Student: The target is TusB from Klebsiella pneumoniae: MLHTLSVSPWHADIAAMLRVMDHGDDLLLLSDGVTAAIAGGRFLEILQSAPITLYVLQDDVDARGLAGQIADSVGRVSYTDFVRLTVKHAGQLAW

The starting binder is this nanobody: EVQLVESGGGVVQPGGSLRLSCAASGFTFSKNVMYWYRQAAGIERELIASIFTSGGATYVDSVKGRFTISRDNSENTMYLQMNSLRAEDTGLYYCAKPRPLKPGEIPDRDEWYYWGQGTLVTVSS

A model of the two together, with the target as the first chain:
Amino acid sequence: MLHTLSVSPWHADIAAMLRVMDHGDDLLLLSDGVTAAIAGGRFLEILQSAPITLYVLQDDVDARGLAGQIADSVGRVSYTDFVRLTVKHAGQLAW
Amino acid sequence: EVQLVESGGGVVQPGGSLRLSCAASGFTFSKNVMYWYRQAAGIERELIASIFTSGGATYVDSVKGRFTISRDNSENTMYLQMNSLRAEDTGLYYCAKPRPLKPGEIPDRDEWYYWGQGTLVTVSS
């Protein structure tokens, strides 16, 4: 399953999101959701407690001036890379 | 070079205790979340505990109340205190941390961690 988060983590039920994630799922952060990937941030550590891989859409990071603040361990994807990520998974769930 | 070295495994009777250590080097330990995983024979590694940079921790239900993860940032070492051990706790125990990813990289789940070599815990009567 590919999960997407497009709202600020302050406005999302992160605990509910993590409860439905399974082994092999990925999380793509979009729009204001990219703020969850800020290095040393509270939400990054919470998300990293789950056995999932985190990605941010690079264009949304750049639009917010956050390029230097995203943790090294978070994958950075273009729209083309996003297509490859959707092909990896059988379904998607938006948050 | 990132290195993670586990130690403290051994043979213990059911109900016993062990304390595992993970000595870390090659990165800023205090700024990284750290993990304990375990692997029983014939199954995939499973996450059992995580420790945040703040010292806060999460556990899977099967070890909650019996295992305690901790860290000593001055010694670059993570610990796992395992109490009330059961036969099903037998396995190879690994410490892990997330690795940096290149732009456009989409790894399989296990490929996005640095892993130690593991330390064996055997719980048997």

How does it sit on the target?

Tutor: Every structure and every judgment of binding here is computed, not measured. Numbering is sequential along each chain and follows no antibody scheme.

The binder's CDR1 and CDR2 lie against a target helix. V33 and Y35 meet target Q48, F52 rests on target E45 and S49, and binder T53 hydrogen-bonds to E45. In CDR3, the backbones of L101 and G104 pair with those of target D72 and R76, while I106 nestles against target Y55, R84 and L85. Farther along, R109 touches target H23, and W112 lies on target I52 and T53. This design is our first reference.

Student: What does E105L do?

Tutor: It ranks far worse. E105, in CDR3, only grazes target Y55, yet with leucine the binder has no reliable predicted placement. So faint a contact does not explain the loss.

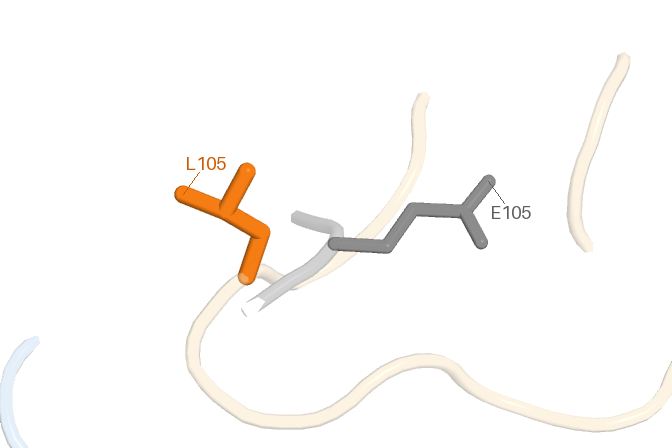
E105L, with the old binder laid onto the new pose, the old side chain gray and the new one orange; target residues, blue in the close-ups, are too distant to appear here. Only one of the repeated predictions is pictured each time, with dashes for its possible hydrogen bonds; a bond that most other predictions lack is treated as absent in the text.

Student: And R99N, in the same loop?

Tutor: That variant underperforms in silico. R99 brushes target D72 and S73, and the asparagine version cannot be placed with confidence. Arginine may help shape CDR3, but that is an inference.

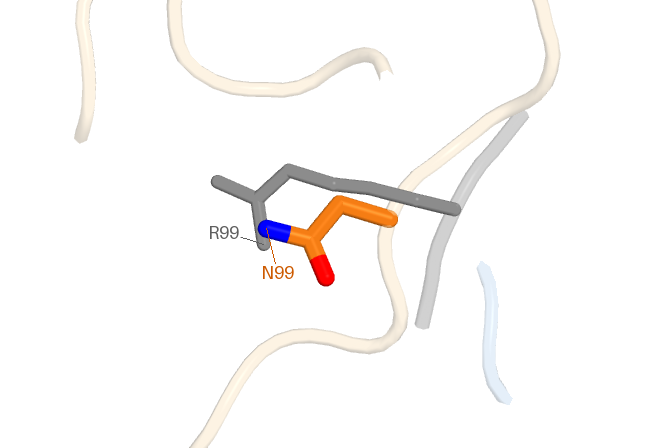
R99N, with no target residue near enough to draw.

Student: What about F52Y in CDR2?

Tutor: It ranks about the same, so the reference stays. Tyrosine covers target E45 and S49 as phenylalanine does, which suggests that their shared ring is what matters. Binder E44 and R45 also pick up contacts with target H23, to no net benefit.

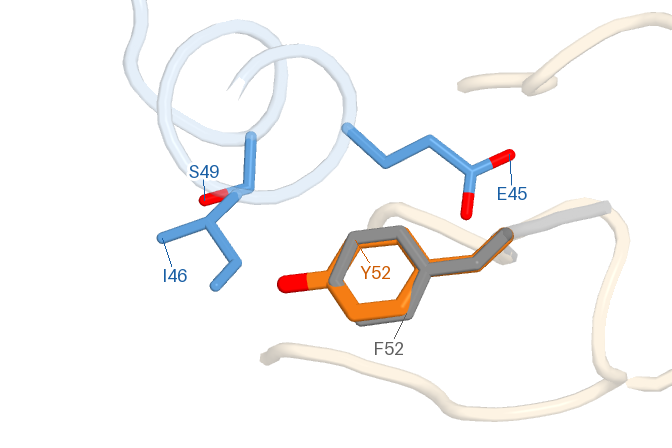
F52Y beside target E45, I46 and S49.

Student: How do S50I and R99Y fare together?

Tutor: The variant is expected to be a much weaker binder. In the reference, S50 of CDR2 just reaches target S49, and R99 skims target D72 and S73. With both replaced, no dependable pose emerges, and neither edit can be singled out.

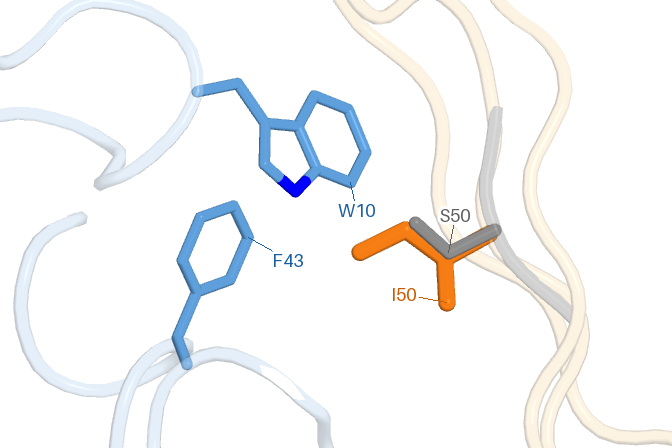
S50I with target W10 and F43, the old binder laid onto the new pose.

Student: And Y35T with R109F?

Tutor: They are predicted to destabilize the complex greatly. Y35 lies against target Q48 and hydrogen-bonds to its backbone, a reach that threonine probably cannot match. R109F also removes a charge beside target H23. The new pose is uncertain, and either edit could be responsible.

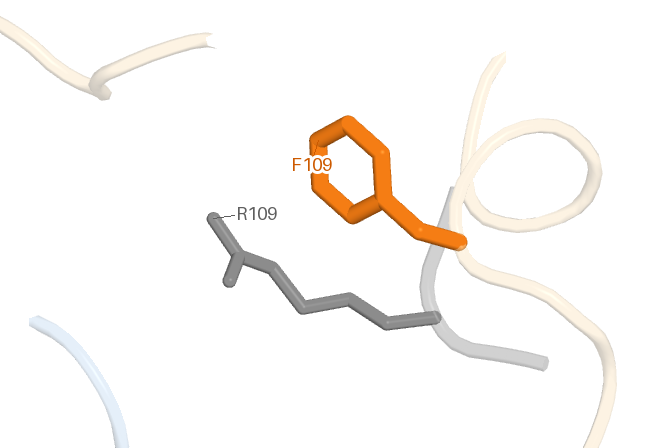
R109F, with the old binder laid onto the new pose and no target residue close enough to show.

Student: What happens with L101Y and R109P?

Tutor: This pair ranks far worse and yields no trustworthy pose. L101 normally fits against target S73 and G75 while its backbone bonds to target D72 and R76, and a bulky ring might disturb that fit. The edit beside target H23 is not separated from it here.

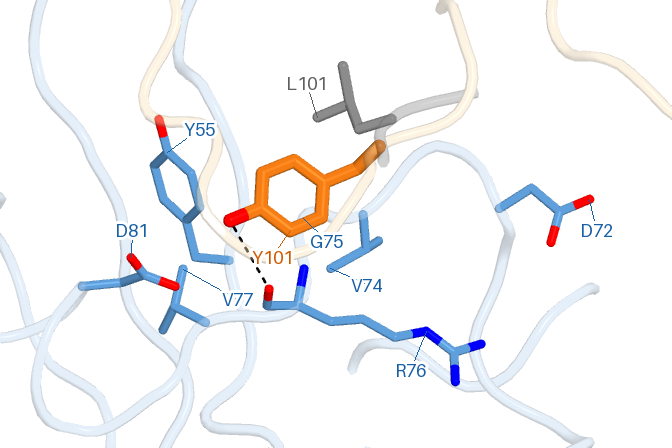
L101Y among target Y55, D72, V74, G75 and R76.

Student: What does S50F do alone?

Tutor: It underperforms badly in silico. The small serine sits at the edge of target S49, and with phenylalanine the binder finds no convincing placement. There may be too little room for a rigid ring.

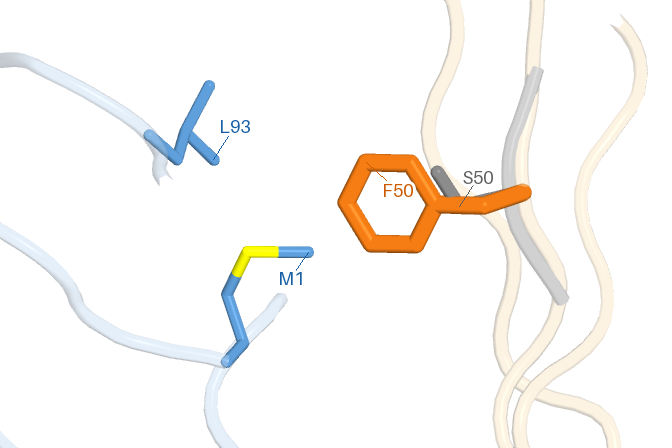
S50F with target M1 and L93, the old binder laid onto the new pose.

Student: And F52R?

Tutor: Much weaker binding is predicted, with no settled pose. One might expect arginine to pair with target E45, but the edit removes the ring covering E45 and S49. Since tyrosine is tolerated, this patch seems to prefer a broad aromatic face to a flexible charge.

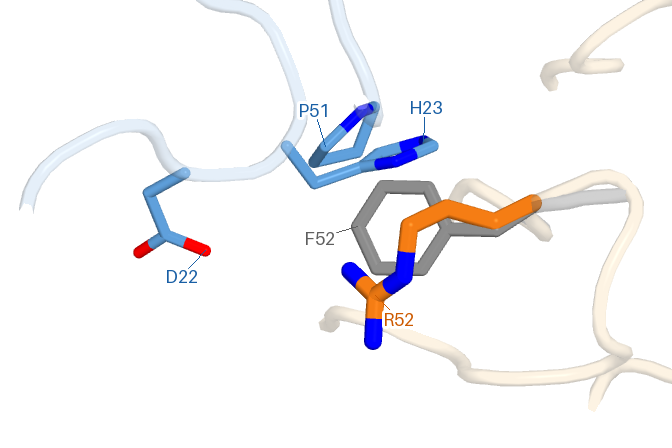
F52R with target D22, H23 and P51, the old binder laid onto the new pose.

Student: How about L101Y with W112L?

Tutor: It ranks far below the reference, which is still the starting design. The edits alter both the leucine against target S73 and G75 and the tryptophan on target I52 and T53. The resulting pose is too doubtful to show what replaces those contacts.

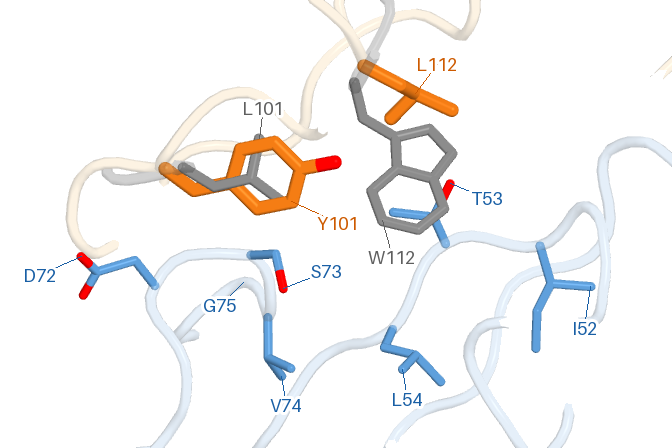
L101Y and W112L with target I52, T53, D72, S73 and G75.

Student: And W112L by itself?

Tutor: It ranks better and becomes the reference. Leucine keeps contact with target T53 but gives up the hydrogen bond to it and the contact with I52, while binder P107 gains contact with target Y55. Perhaps the loop settles differently without the rigid indole. This also points to L101Y as the likely problem in the previous pair.

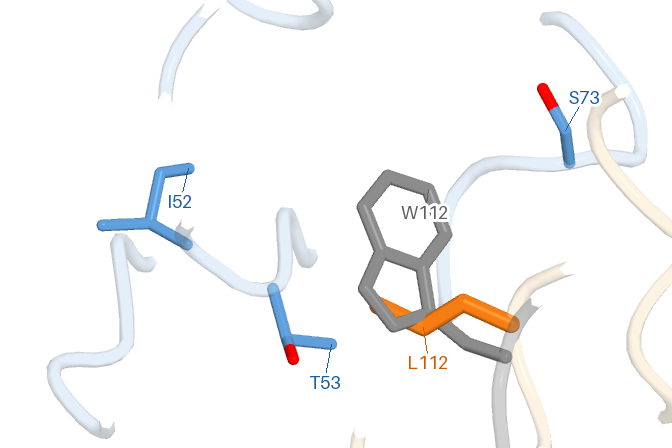
W112L beside target I52, T53 and S73.

Student: From there, what do F52H and I106W do?

Tutor: They are predicted to destabilize the complex severely, leaving its arrangement unresolved. Histidine puts a smaller, more polar ring where F52 meets target E45 and S49. Tryptophan adds bulk where I106 fits against target Y55, R84 and L85. Either could do the damage.

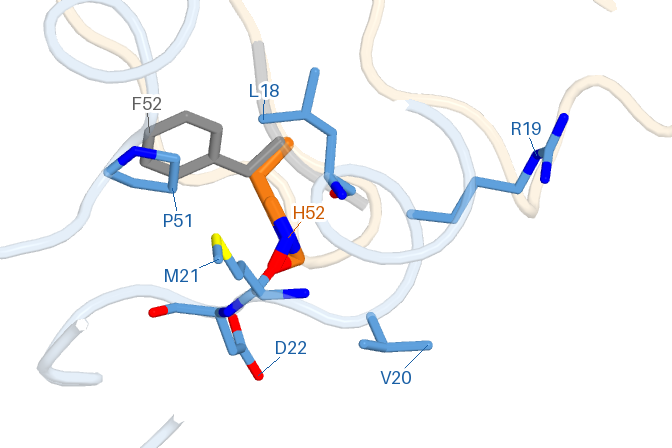
F52H with target L18 through D22 and P51, the old binder laid onto the new pose.

Student: What about R109P with L112R?

Tutor: This variant outperforms the reference in silico, and both edits carry forward. Position 109 trades a contact with target P51 for one with H23. Where leucine touches only target T53, R112 runs along P51, I52 and T53 and hydrogen-bonds to the backbones of P51 and I52. Arginine suits such a site, since it can donate bonds to exposed carbonyls. Binder V33, L47 and S50 gain contacts too, though the credit belongs to the pair.

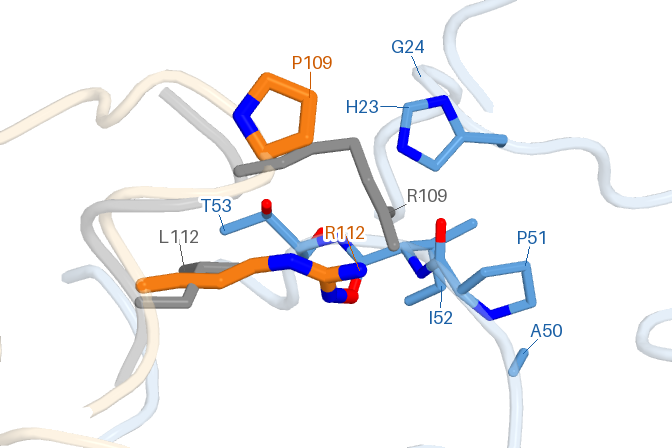
L112R and R109P with target H23, G24, P51, I52 and T53.

Student: And T58N in CDR2?

Tutor: The ranking is essentially unchanged, so T58 stays. Either residue only skims target S49. Binder P98 gains a contact with target S73, while some packing on target Q48 and P51 is lost.

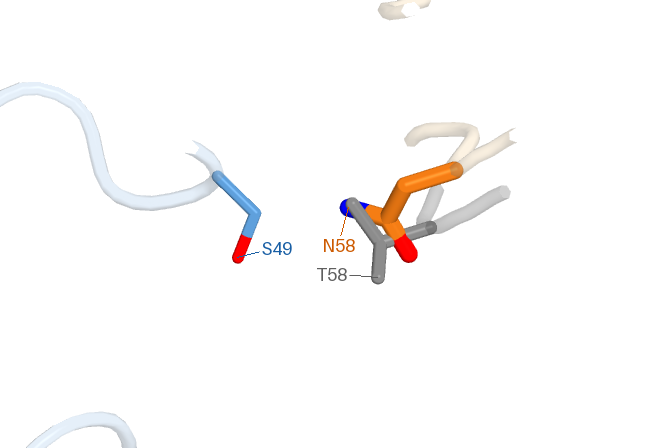
T58N near target S49.

Student: What do P109A and R112L do?

Tutor: The result is expected to be a weaker binder. Alanine loses the contact with target H23, and leucine keeps only T53, without the backbone bonds to P51 and I52. Gains elsewhere, including a bond from binder S54 to target E45, apparently do not compensate.

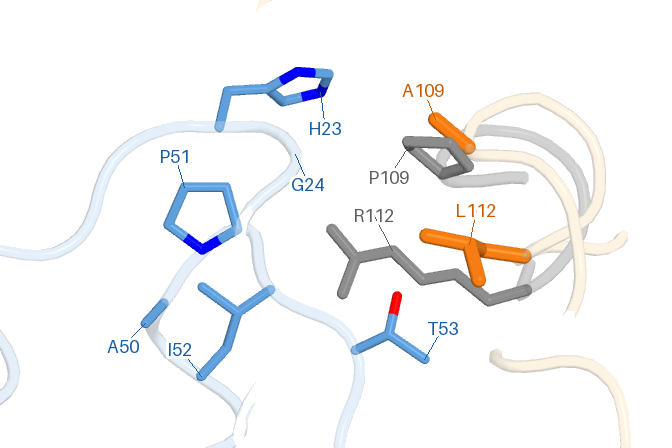
R112L and P109A with target H23, P51, I52 and T53.

Student: How about S54R with L101N?

Tutor: It ranks far worse, and the binder shifts. R54 lies against target R42 and E45, where serine hardly reaches E45. N101 bonds to the backbone of target R76 but loses leucine's backbone pairing with D72, and binder Y35 lets go of target Q48. The new contacts seem a poor exchange, though neither edit is isolated.

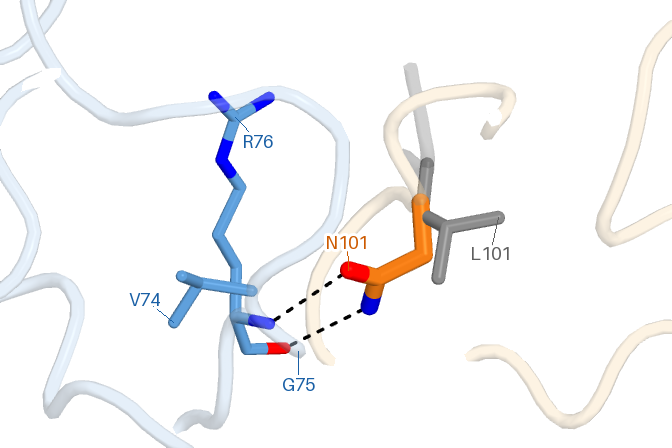
L101N with target V74, G75 and R76, the old binder laid onto the new pose.

Student: And R112W, which restores the original residue?

Tutor: It is predicted to destabilize the complex. Tryptophan rests on target I52 and T53 and bonds to the backbone of S73, but lacks arginine's bonds to P51 and I52. This single edit shows that arginine is favored over tryptophan here, plausibly for those bonds.

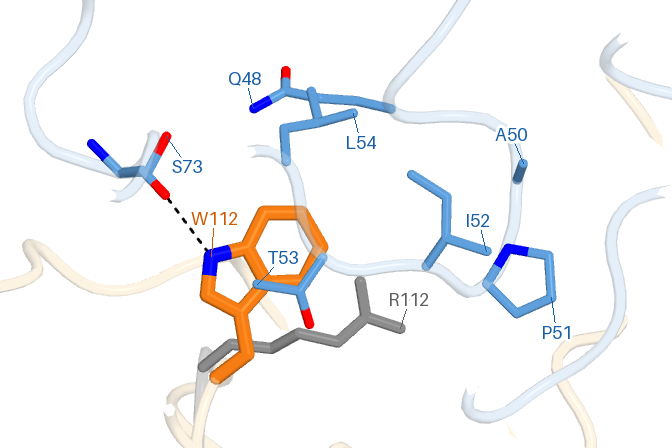
R112W among target P51, I52, T53 and S73.

Student: What happens with S50I and P103Y?

Tutor: They come out about level with the reference and are not kept. I50 touches target S49 as serine does. In CDR3, Y103 extends proline's contact with target R76 to Q58 and V77, but binder V33 and Y35 lose their hold on target Q48, which may offset that. Isoleucine is thus tolerable at 50 in this setting, casting some suspicion on R99Y in the earlier pair.

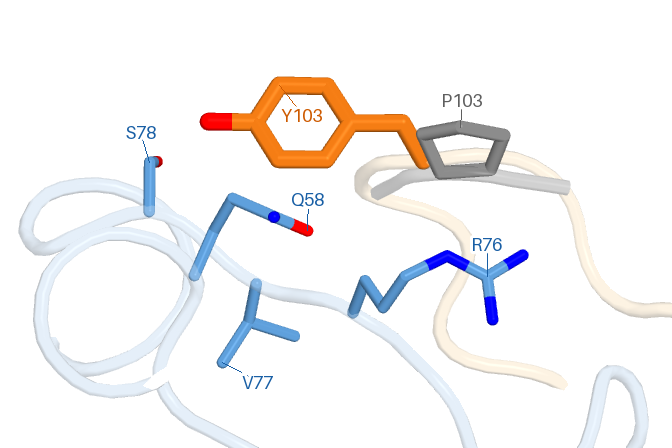
P103Y beside target Q58, R76, V77 and S78.

Student: And A57T with P98R?

Tutor: This variant ranks better and becomes the reference. Position 57, in CDR2, has no lasting target contact either way. In CDR3, P98 only grazes target Q48 and S73, whereas R98 lies against both and hydrogen-bonds to the backbones of Q48, A50 and I52. Binder V33 moves from target Q48 to E45. The contacts suggest a role for arginine, but no variant separates the two edits.

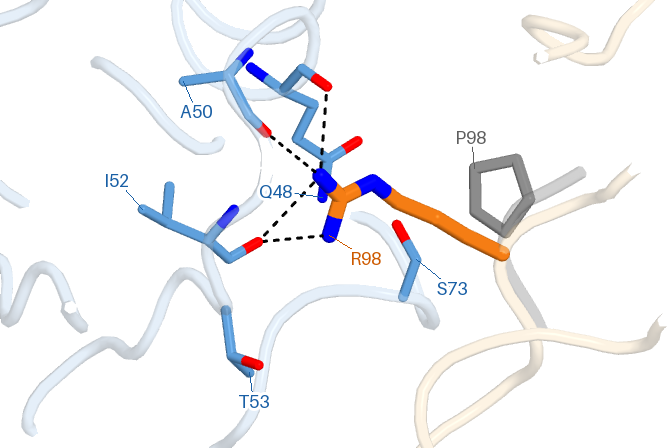
P98R with target Q48, A50, I52, T53 and S73.

Student: Which design is best overall?

Tutor: That one, carrying A57T, P98R, R109P and W112R relative to the start: EVQLVESGGGVVQPGGSLRLSCAASGFTFSKNVMYWYRQAAGIERELIASIFTSGGTTYVDSVKGRFTISRDNSENTMYLQMNSLRAEDTGLYYCAKRRPLKPGEIPDPDERYYWGQGTLVTVSS

It ranks far better than the starting design, and its interface is predicted with confidence.

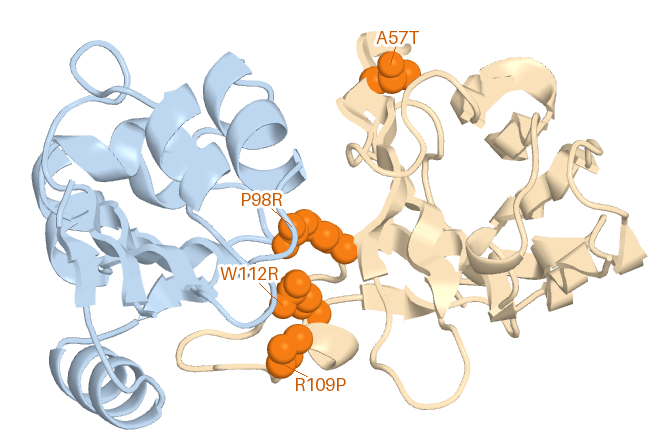
The final complex, with the target pale blue, the binder pale orange and the side chains that differ from the start as orange spheres.

Student: So what does this target want from a binder?

Tutor: The predictions favor long hydrogen-bond donors that reach the target backbone between Q48 and I52, as arginines at binder positions 98 and 112 do. The evidence is most direct for 112. They also favor keeping phenylalanine or tyrosine at 52 against the target helix, with binder T53 bonding to target E45 and Y35 to target Q48. In CDR3, the best design keeps L101 and G104 paired with the backbones of target D72 and R76, the aliphatic I106 against target Y55, R84 and L85, and proline at 109 beside target H23.

They disfavor arginine at 52, phenylalanine at 50 and, very likely, tyrosine at 101. Y35T, L101N and I106W are suspect, though each appears only alongside another edit. Binder R99 and E105 are best left alone despite their faint contacts: a residue that hardly meets the target is not necessarily free to change.